Biochemist: The surface in question is a strand of a glutaredoxin domain-containing protein from Microbacterium, with the neighbouring loops and helices, and a nanobody covers it.

The target is: MSVVTVWTKPGCGPCAAVKTALTAAKVPFVERDLSAPDAAEDLKRFQRRGLASTPITEYSVKAVPGLLPSEIGEVIDLWRSDHHVEQT

The starting nanobody is: QVQLQESGGGLVQAGGSLRLSCAASGRTDSIDTIGWFRQAPGKEREFVAAVLWRIDFTYYADSVKGRFTISRDNAKNTVFLQMNSLKPEDTAVYYCAGGEDGNLGPLPYNYDYWGKGTQVTVSS

Numbering runs sequentially along each chain, with no antibody scheme. How do the two meet?

Structural biologist: The nanobody's CDR3 runs along the target's Phe29 to Glu31, while CDR2 lies over Pro28 and its surroundings. Every structure and effect here is a model's prediction, with no binding measurements behind it.

Biochemist: What do L52S, R54E and P106L do to the nanobody?

Structural biologist: In CDR2, Leu52 rests on the target's Pro28 and Arg54 on Lys26; CDR3's Pro106 grazes Val30 and Glu31. The variant is predicted to bind much more weakly. It has no reliable pose, though losing leucine's hydrophobic cover of Pro28 may contribute.

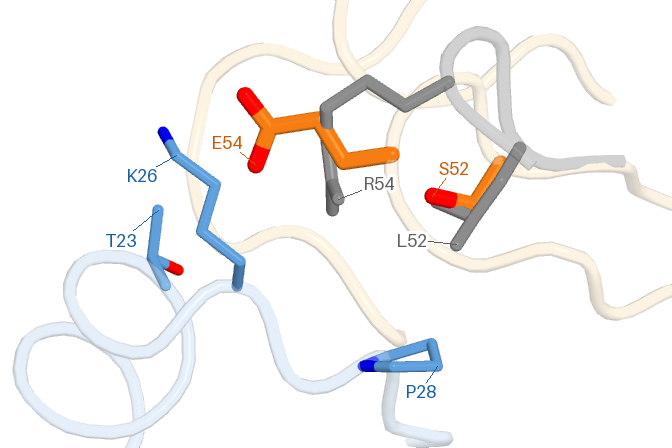
R54E and L52S overlaid on the earlier pose near target Lys26 and Pro28, with old side chains gray, new ones orange and target residues blue. Dashes in these pictures mark polar contacts in a single prediction; the text counts only contacts that most of the models share.

Biochemist: And D101T with G102Y, in CDR3?

Structural biologist: Asp101 leans on the target's Thr23, and Gly102 hydrogen-bonds to Phe29, backbone to backbone. This pair is expected to give a much stronger binder and becomes the current lead. Tyr102 keeps that bond, adds one from its backbone to Thr23, and packs against Thr23 and Lys26 through Phe29. Thr101 only brushes Thr23, and CDR2's Phe57 leaves target His83. The ring probably fills space that glycine leaves empty, although neither mutation appears alone.

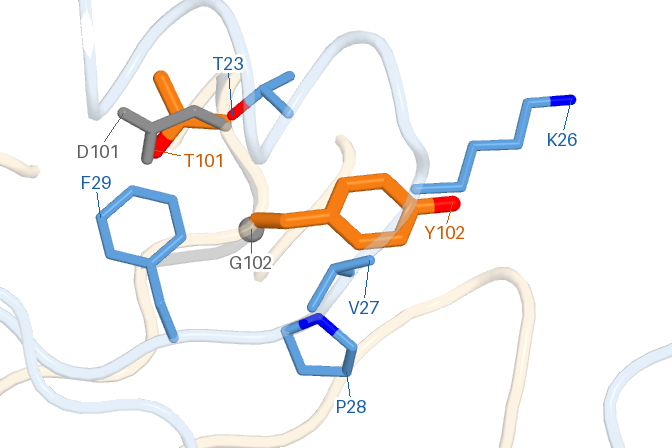
G102Y and D101T beside target Thr23 and Lys26 through Phe29.

Biochemist: What about Y59N, N103A and P106W?

Structural biologist: Tyr59 in CDR2 covers target Val30. Asn103 sits against Phe29 and hydrogen-bonds to Glu31's backbone and side chain, while Pro106 is peripheral. Binding is predicted to be far weaker than the current lead's, with no convincing placement. Alanine cannot make asparagine's side-chain bonds, which is one possible cause.

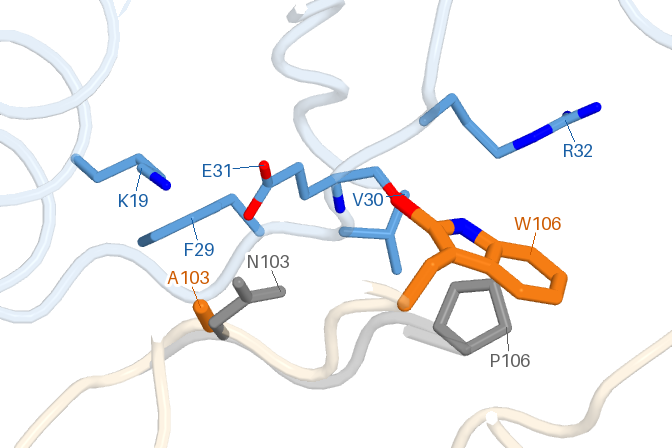
N103A and P106W near target Phe29 through Arg32.

Biochemist: How do L104R and L107F fare?

Structural biologist: Leu104 lies on the target's Pro28 and pairs its backbone with Phe29; Leu107 touches Glu31. The result is expected to be a much weaker binder. The model cannot settle on a complex, perhaps because charged arginine suits the nonpolar proline poorly.

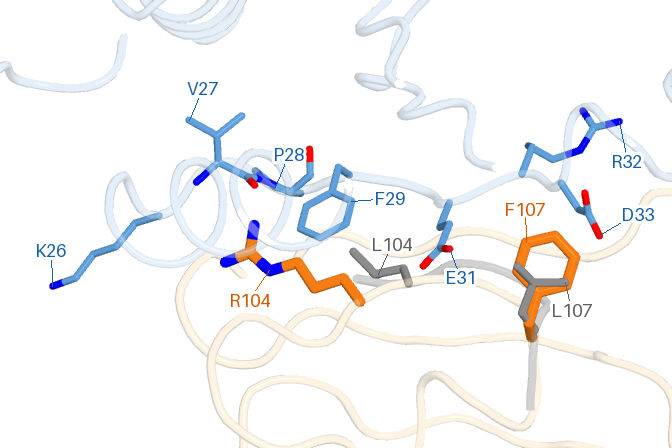
L104R and L107F overlaid on the earlier pose, along target Lys26 to Phe29 and Glu31 to Asp33.

Biochemist: Suppose we take N103D, L107S and Y109N.

Structural biologist: All of these address target Glu31: in the current lead, Asn103 and Tyr109 hydrogen-bond to it and Leu107 packs against it. The variant is predicted to bind far more weakly. Asp103 keeps the backbone bond but puts a negative charge beside the glutamate. Ser107 and Asn109 disengage, and the nanobody's Asn110 loses its own bond to Glu31. Repulsion and lost partners probably both matter.

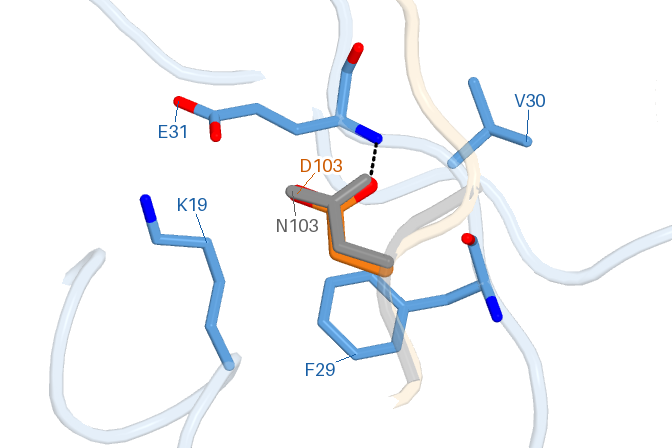
N103D beside target Lys19 and Phe29 through Glu31.

Biochemist: What happens with R54I and L107F?

Structural biologist: Arg54 has no steady target contact in the current lead, and Leu107 lies against Glu31. A weaker binder is expected. Ile54 stays clear, Phe107 still packs on Glu31, and Thr101 even gains a hydrogen bond to target Thr23, so the contacts don't explain the decline.

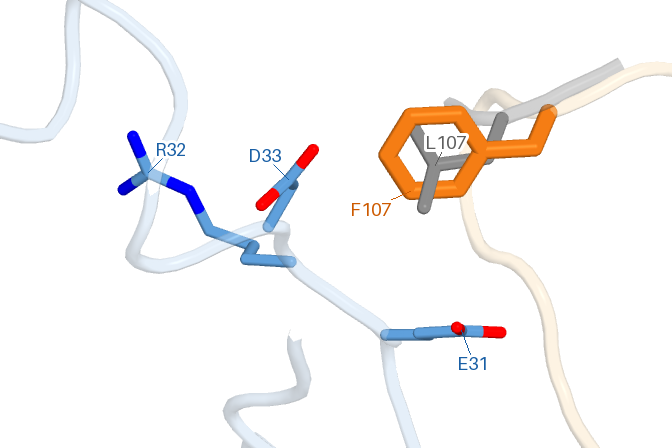
L107F near target Glu31, Arg32 and Asp33.

Biochemist: And Y59F plus G105S?

Structural biologist: Tyr59 rests on target Val30, and Gly105 skims Phe29 through Glu31. Small as the mutations are, predicted binding is much weaker. Phe59 holds on to Val30 and CDR2's Ile55 settles on Pro28, but Ser105 only brushes Glu31, and Tyr109 loses its bond there. The loop may need glycine's backbone freedom, though the missing hydroxyl could also matter.

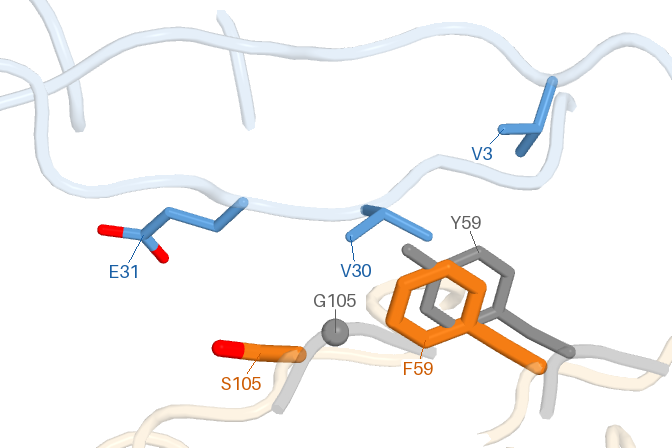
Y59F and G105S with target Val3, Val30 and Glu31.

Biochemist: What of F57I, L104N and Y109K?

Structural biologist: Phe57 nestles among the target's Val3, Pro28 and Trp79, Leu104 also covers Pro28, and Tyr109 bonds to Glu31. This combination is expected to be a far weaker binder. No dependable pose emerges; a smaller side chain at 57 and a polar one at 104 plausibly undermine the hydrophobic cluster.

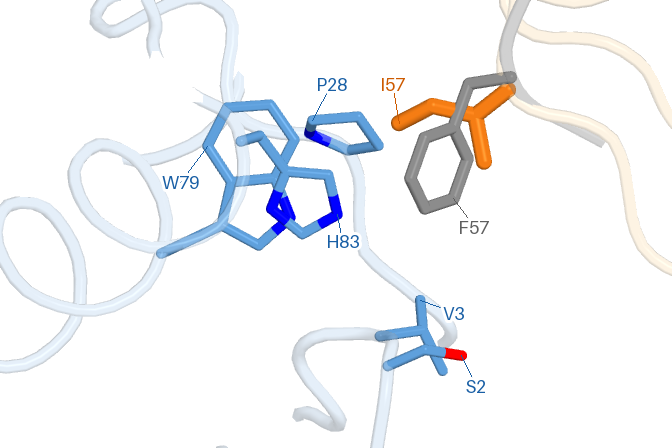
F57I overlaid on the earlier pose near target Val3, Pro28, Trp79 and His83.

Biochemist: Take Y102M, G105K and L107T.

Structural biologist: Tyr102 spans the target from Thr23 to Phe29, Gly105 passes lightly over the strand, and Leu107 meets Glu31. The prediction is for much weaker binding, and the placement is uncertain. Flexible methionine may replace a flat ring poorly, or lysine may crowd the strand.

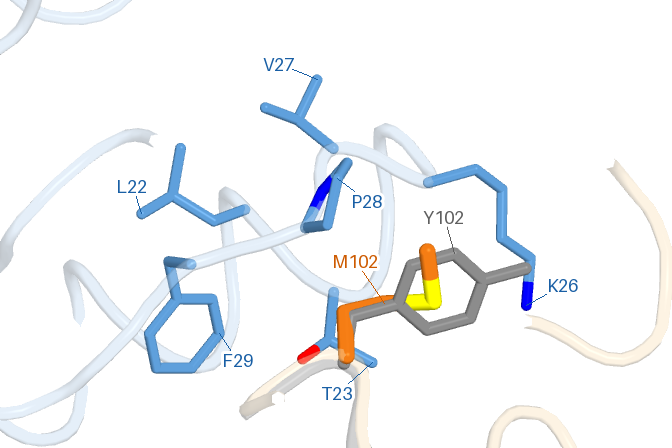
Y102M beside target Thr23 and Lys26 through Phe29.

Biochemist: How about I55G, L107Y and N110S?

Structural biologist: Ile55 only grazes the target's Pro28 and Trp79, Leu107 packs on Glu31, and Asn110 hydrogen-bonds to it. This variant is predicted to bind more tightly, making it the current lead. Tyr107 extends along Glu31, Arg32 and Asp33 and hydrogen-bonds to Asp33's backbone. Gly55 makes no steady contact and Ser110 very little. Meanwhile Phe57 regains His83, Thr101 bonds to Thr23, and Tyr109 packs against Glu31. Tyrosine's reach and hydroxyl may drive the gain, but its share isn't isolated.

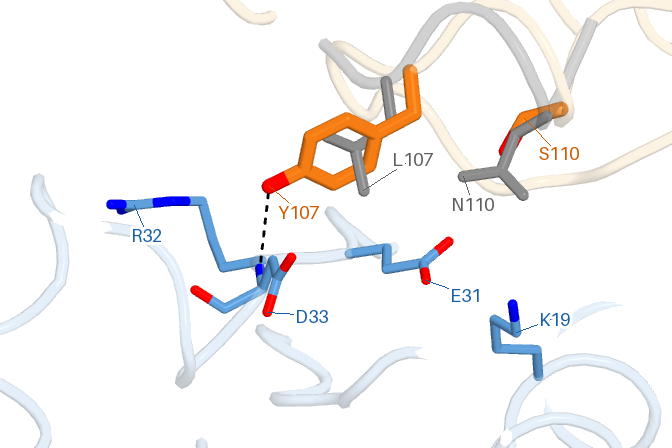
L107Y and N110S near target Lys19 and Glu31 through Asp33.

Biochemist: From there, what do F57W, Y59R and N103W give?

Structural biologist: Phe57 contacts the target's Val3, Pro28, Trp79 and His83, Tyr59 covers Val30, and Asn103 bonds to Glu31. They give what is expected to be a much weaker binder, with no trustworthy pose. The tryptophans may be too bulky, and arginine is an unlikely partner for valine.

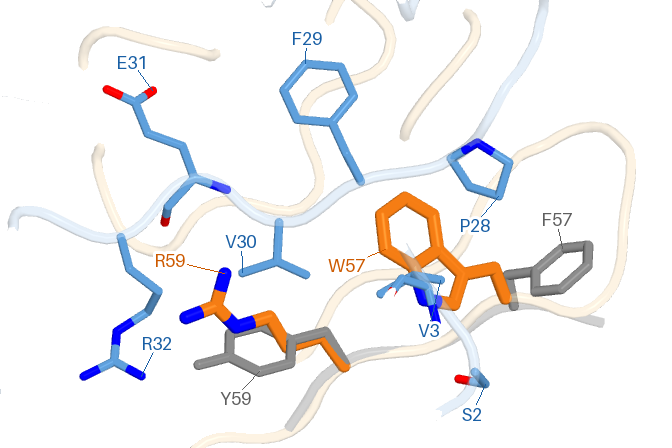
F57W and Y59R overlaid on the earlier pose near target Val3, Pro28 and Val30.

Biochemist: And T101P, Y102F and Y107I?

Structural biologist: Thr101 and Tyr102's backbone both bond to target Thr23, while Tyr107 reaches Asp33's backbone. Binding is predicted to be weaker. Phe102 keeps the ring packing, and Pro101 now supplies the backbone bond to Thr23. Ile107 still covers Glu31 through Asp33 but loses the hydrogen bond. The nanobody's Glu100 forms a salt bridge with Lys19 yet nears the like-charged Glu31, and Pro106 meets Arg32. Phe57 slips off Val3, Leu104 off Pro28, and Tyr109 loses its bond, losses that apparently outweigh the gains.

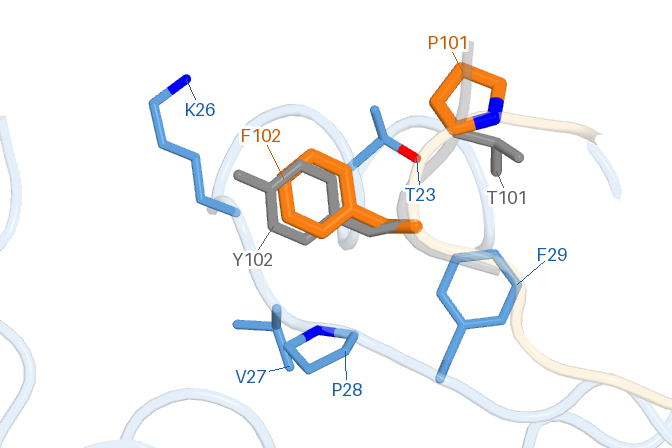
Y102F and T101P beside target Thr23 and Lys26 through Phe29.

Biochemist: What about G105A with Y107L?

Structural biologist: Gly105 lies just over the target strand, and Tyr107 follows it out to Asp33. Expect a far weaker binder than the current lead. Leu107 reaches only Glu31, which Ala105 merely brushes. Phe57 leaves Val3, and the bonds from Thr101 and Tyr109 disappear. That fits a role for tyrosine's reach, though even a methyl at 105 may disturb the loop.

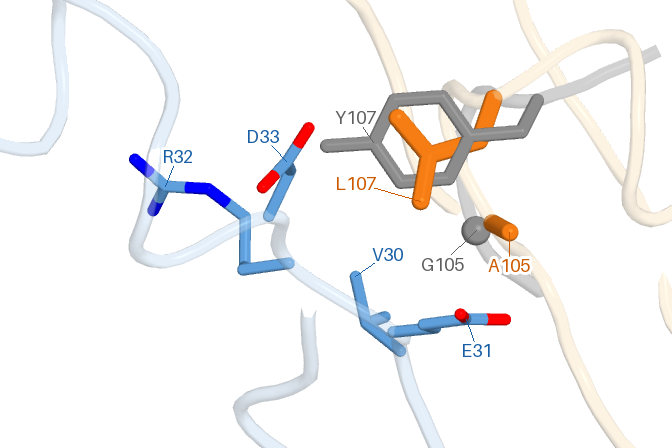
Y107L and G105A along target Val30 through Asp33.

Biochemist: How do T101N and L104W compare?

Structural biologist: Thr101 bonds to target Thr23, and Leu104 sits on Pro28 with its backbone paired to Phe29. The variant is predicted to bind much more weakly and cannot be placed with confidence. Tryptophan may overfill the space that leucine occupies.

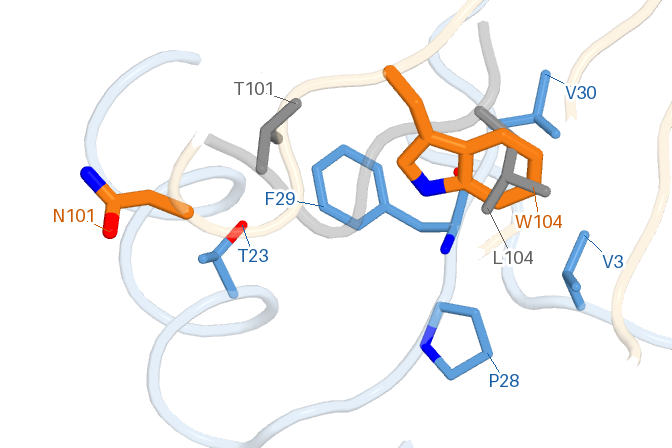
L104W and T101N overlaid on the earlier pose near target Thr23, Pro28 and Phe29.

Biochemist: And Y59R, L104I and G105L?

Structural biologist: Tyr59 and Leu104 cover the target's Val30 and Pro28, respectively, with Gly105 close to the strand. A much weaker binder is expected, again without a settled pose. Leucine may not fit in glycine's place, but any of these mutations could be responsible.

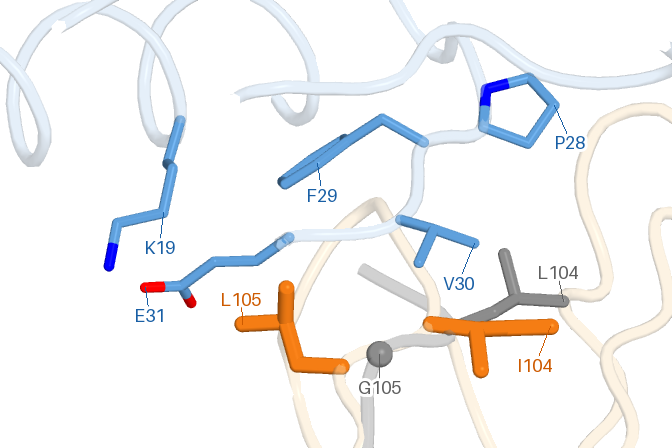
L104I and G105L overlaid on the earlier pose along target Pro28 through Glu31.

Biochemist: What comes of Y102F, L104I and P106G?

Structural biologist: Tyr102 and Leu104 both touch target Pro28 and pair with Phe29's backbone, while Pro106 skims Val30 and Glu31. Predicted binding is far weaker. Yet Phe102 and Ile104 keep their predecessors' contacts, and Gly106 still brushes Glu31, so the contacts offer little explanation. Proline may help hold the loop's shape.

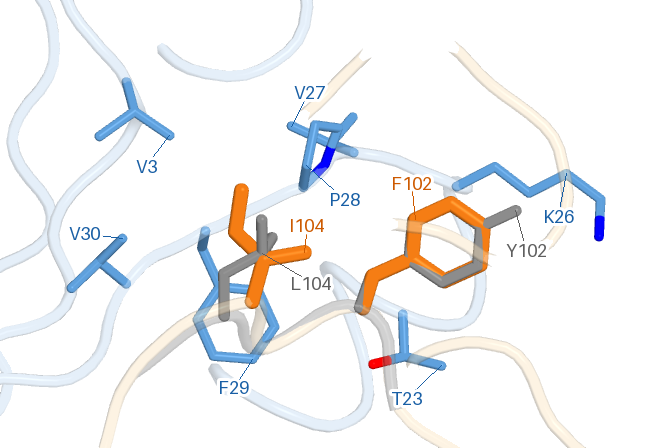
Y102F and L104I near target Thr23, Pro28 and Phe29.

Biochemist: Consider T58Q, N103H and P106N.

Structural biologist: Thr58 in CDR2 has no steady target contact, Asn103 bonds to Glu31's backbone and side chain, and Pro106 hardly engages. This variant is expected to be a much weaker binder. Gln58 stays clear. His103 packs along Phe29 through Glu31 and keeps the side-chain bond, but the backbone bond now comes from Asn106, and Tyr107 leaves Arg32. The rearranged loop may fit less well.

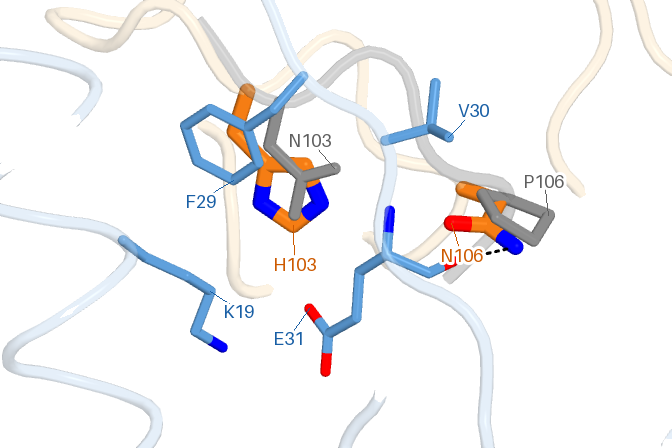
N103H and P106N beside target Lys19 and Phe29 through Glu31.

Biochemist: What about L52F, Y59Q and N103L?

Structural biologist: Leu52 touches target Pro28, Tyr59 touches Val30, and Asn103 bonds to Glu31. Together the mutations are predicted to weaken binding greatly, leaving no credible pose. Leucine approximates asparagine's shape without its hydrogen-bonding amide, which may be part of the cost.

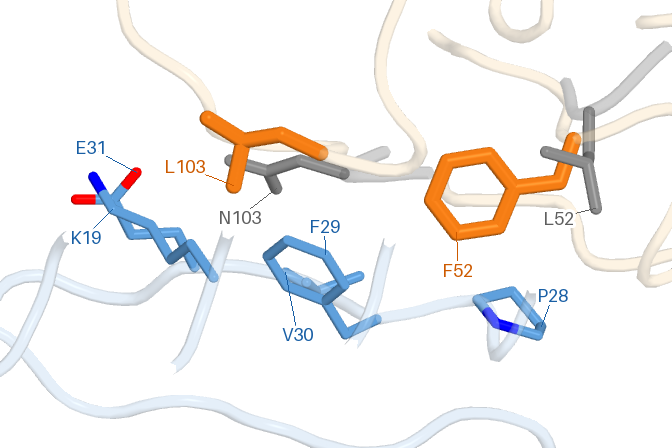
N103L and L52F overlaid on the earlier pose near target Pro28 through Glu31.

Biochemist: Which design comes out best overall?

Structural biologist: The one carrying I55G, D101T, G102Y, L107Y and N110S. It is predicted to bind far more tightly than the starting nanobody, with a confidently modelled interface.

Its sequence is: QVQLQESGGGLVQAGGSLRLSCAASGRTDSIDTIGWFRQAPGKEREFVAAVLWRGDFTYYADSVKGRFTISRDNAKNTVFLQMNSLKPEDTAVYYCAGGETYNLGPYPYSYDYWGKGTQVTVSS

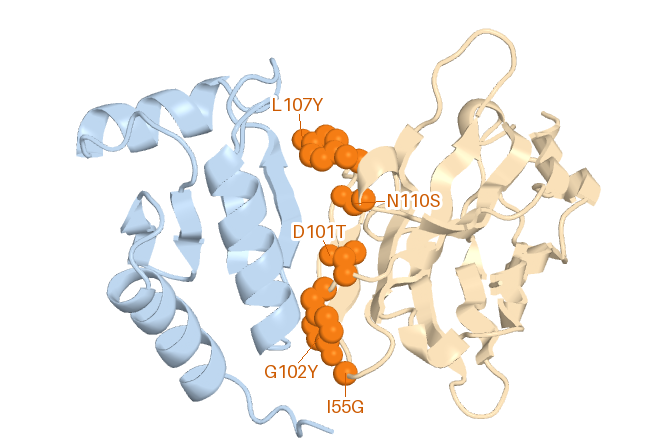
The final complex, with the target pale blue, the nanobody pale orange and side chains that differ from the start as orange spheres.

Biochemist: So what does this target want from a binder?

Structural biologist: The predictions favor a CDR3 that pairs with the target's Phe29 backbone through positions 102 and 104, with an aromatic ring at 102 filling the space between Thr23 and Phe29. Thr101 adds a bond to Thr23. Around Pro28 and Val30 they favor nonpolar packing from the nanobody's Leu52, Phe57, Tyr59 and Leu104. Target Glu31 suits neutral hydrogen-bond donors, Asn103 and Tyr109, and tyrosine at 107 carries the interface out to Asp33's backbone.

They disfavor negative charge beside Glu31, polar or oversized replacements around Pro28, and replacing Gly105 or Pro106, which may shape the loop despite touching little. Because the mutations come in groups, each single-position preference remains an inference.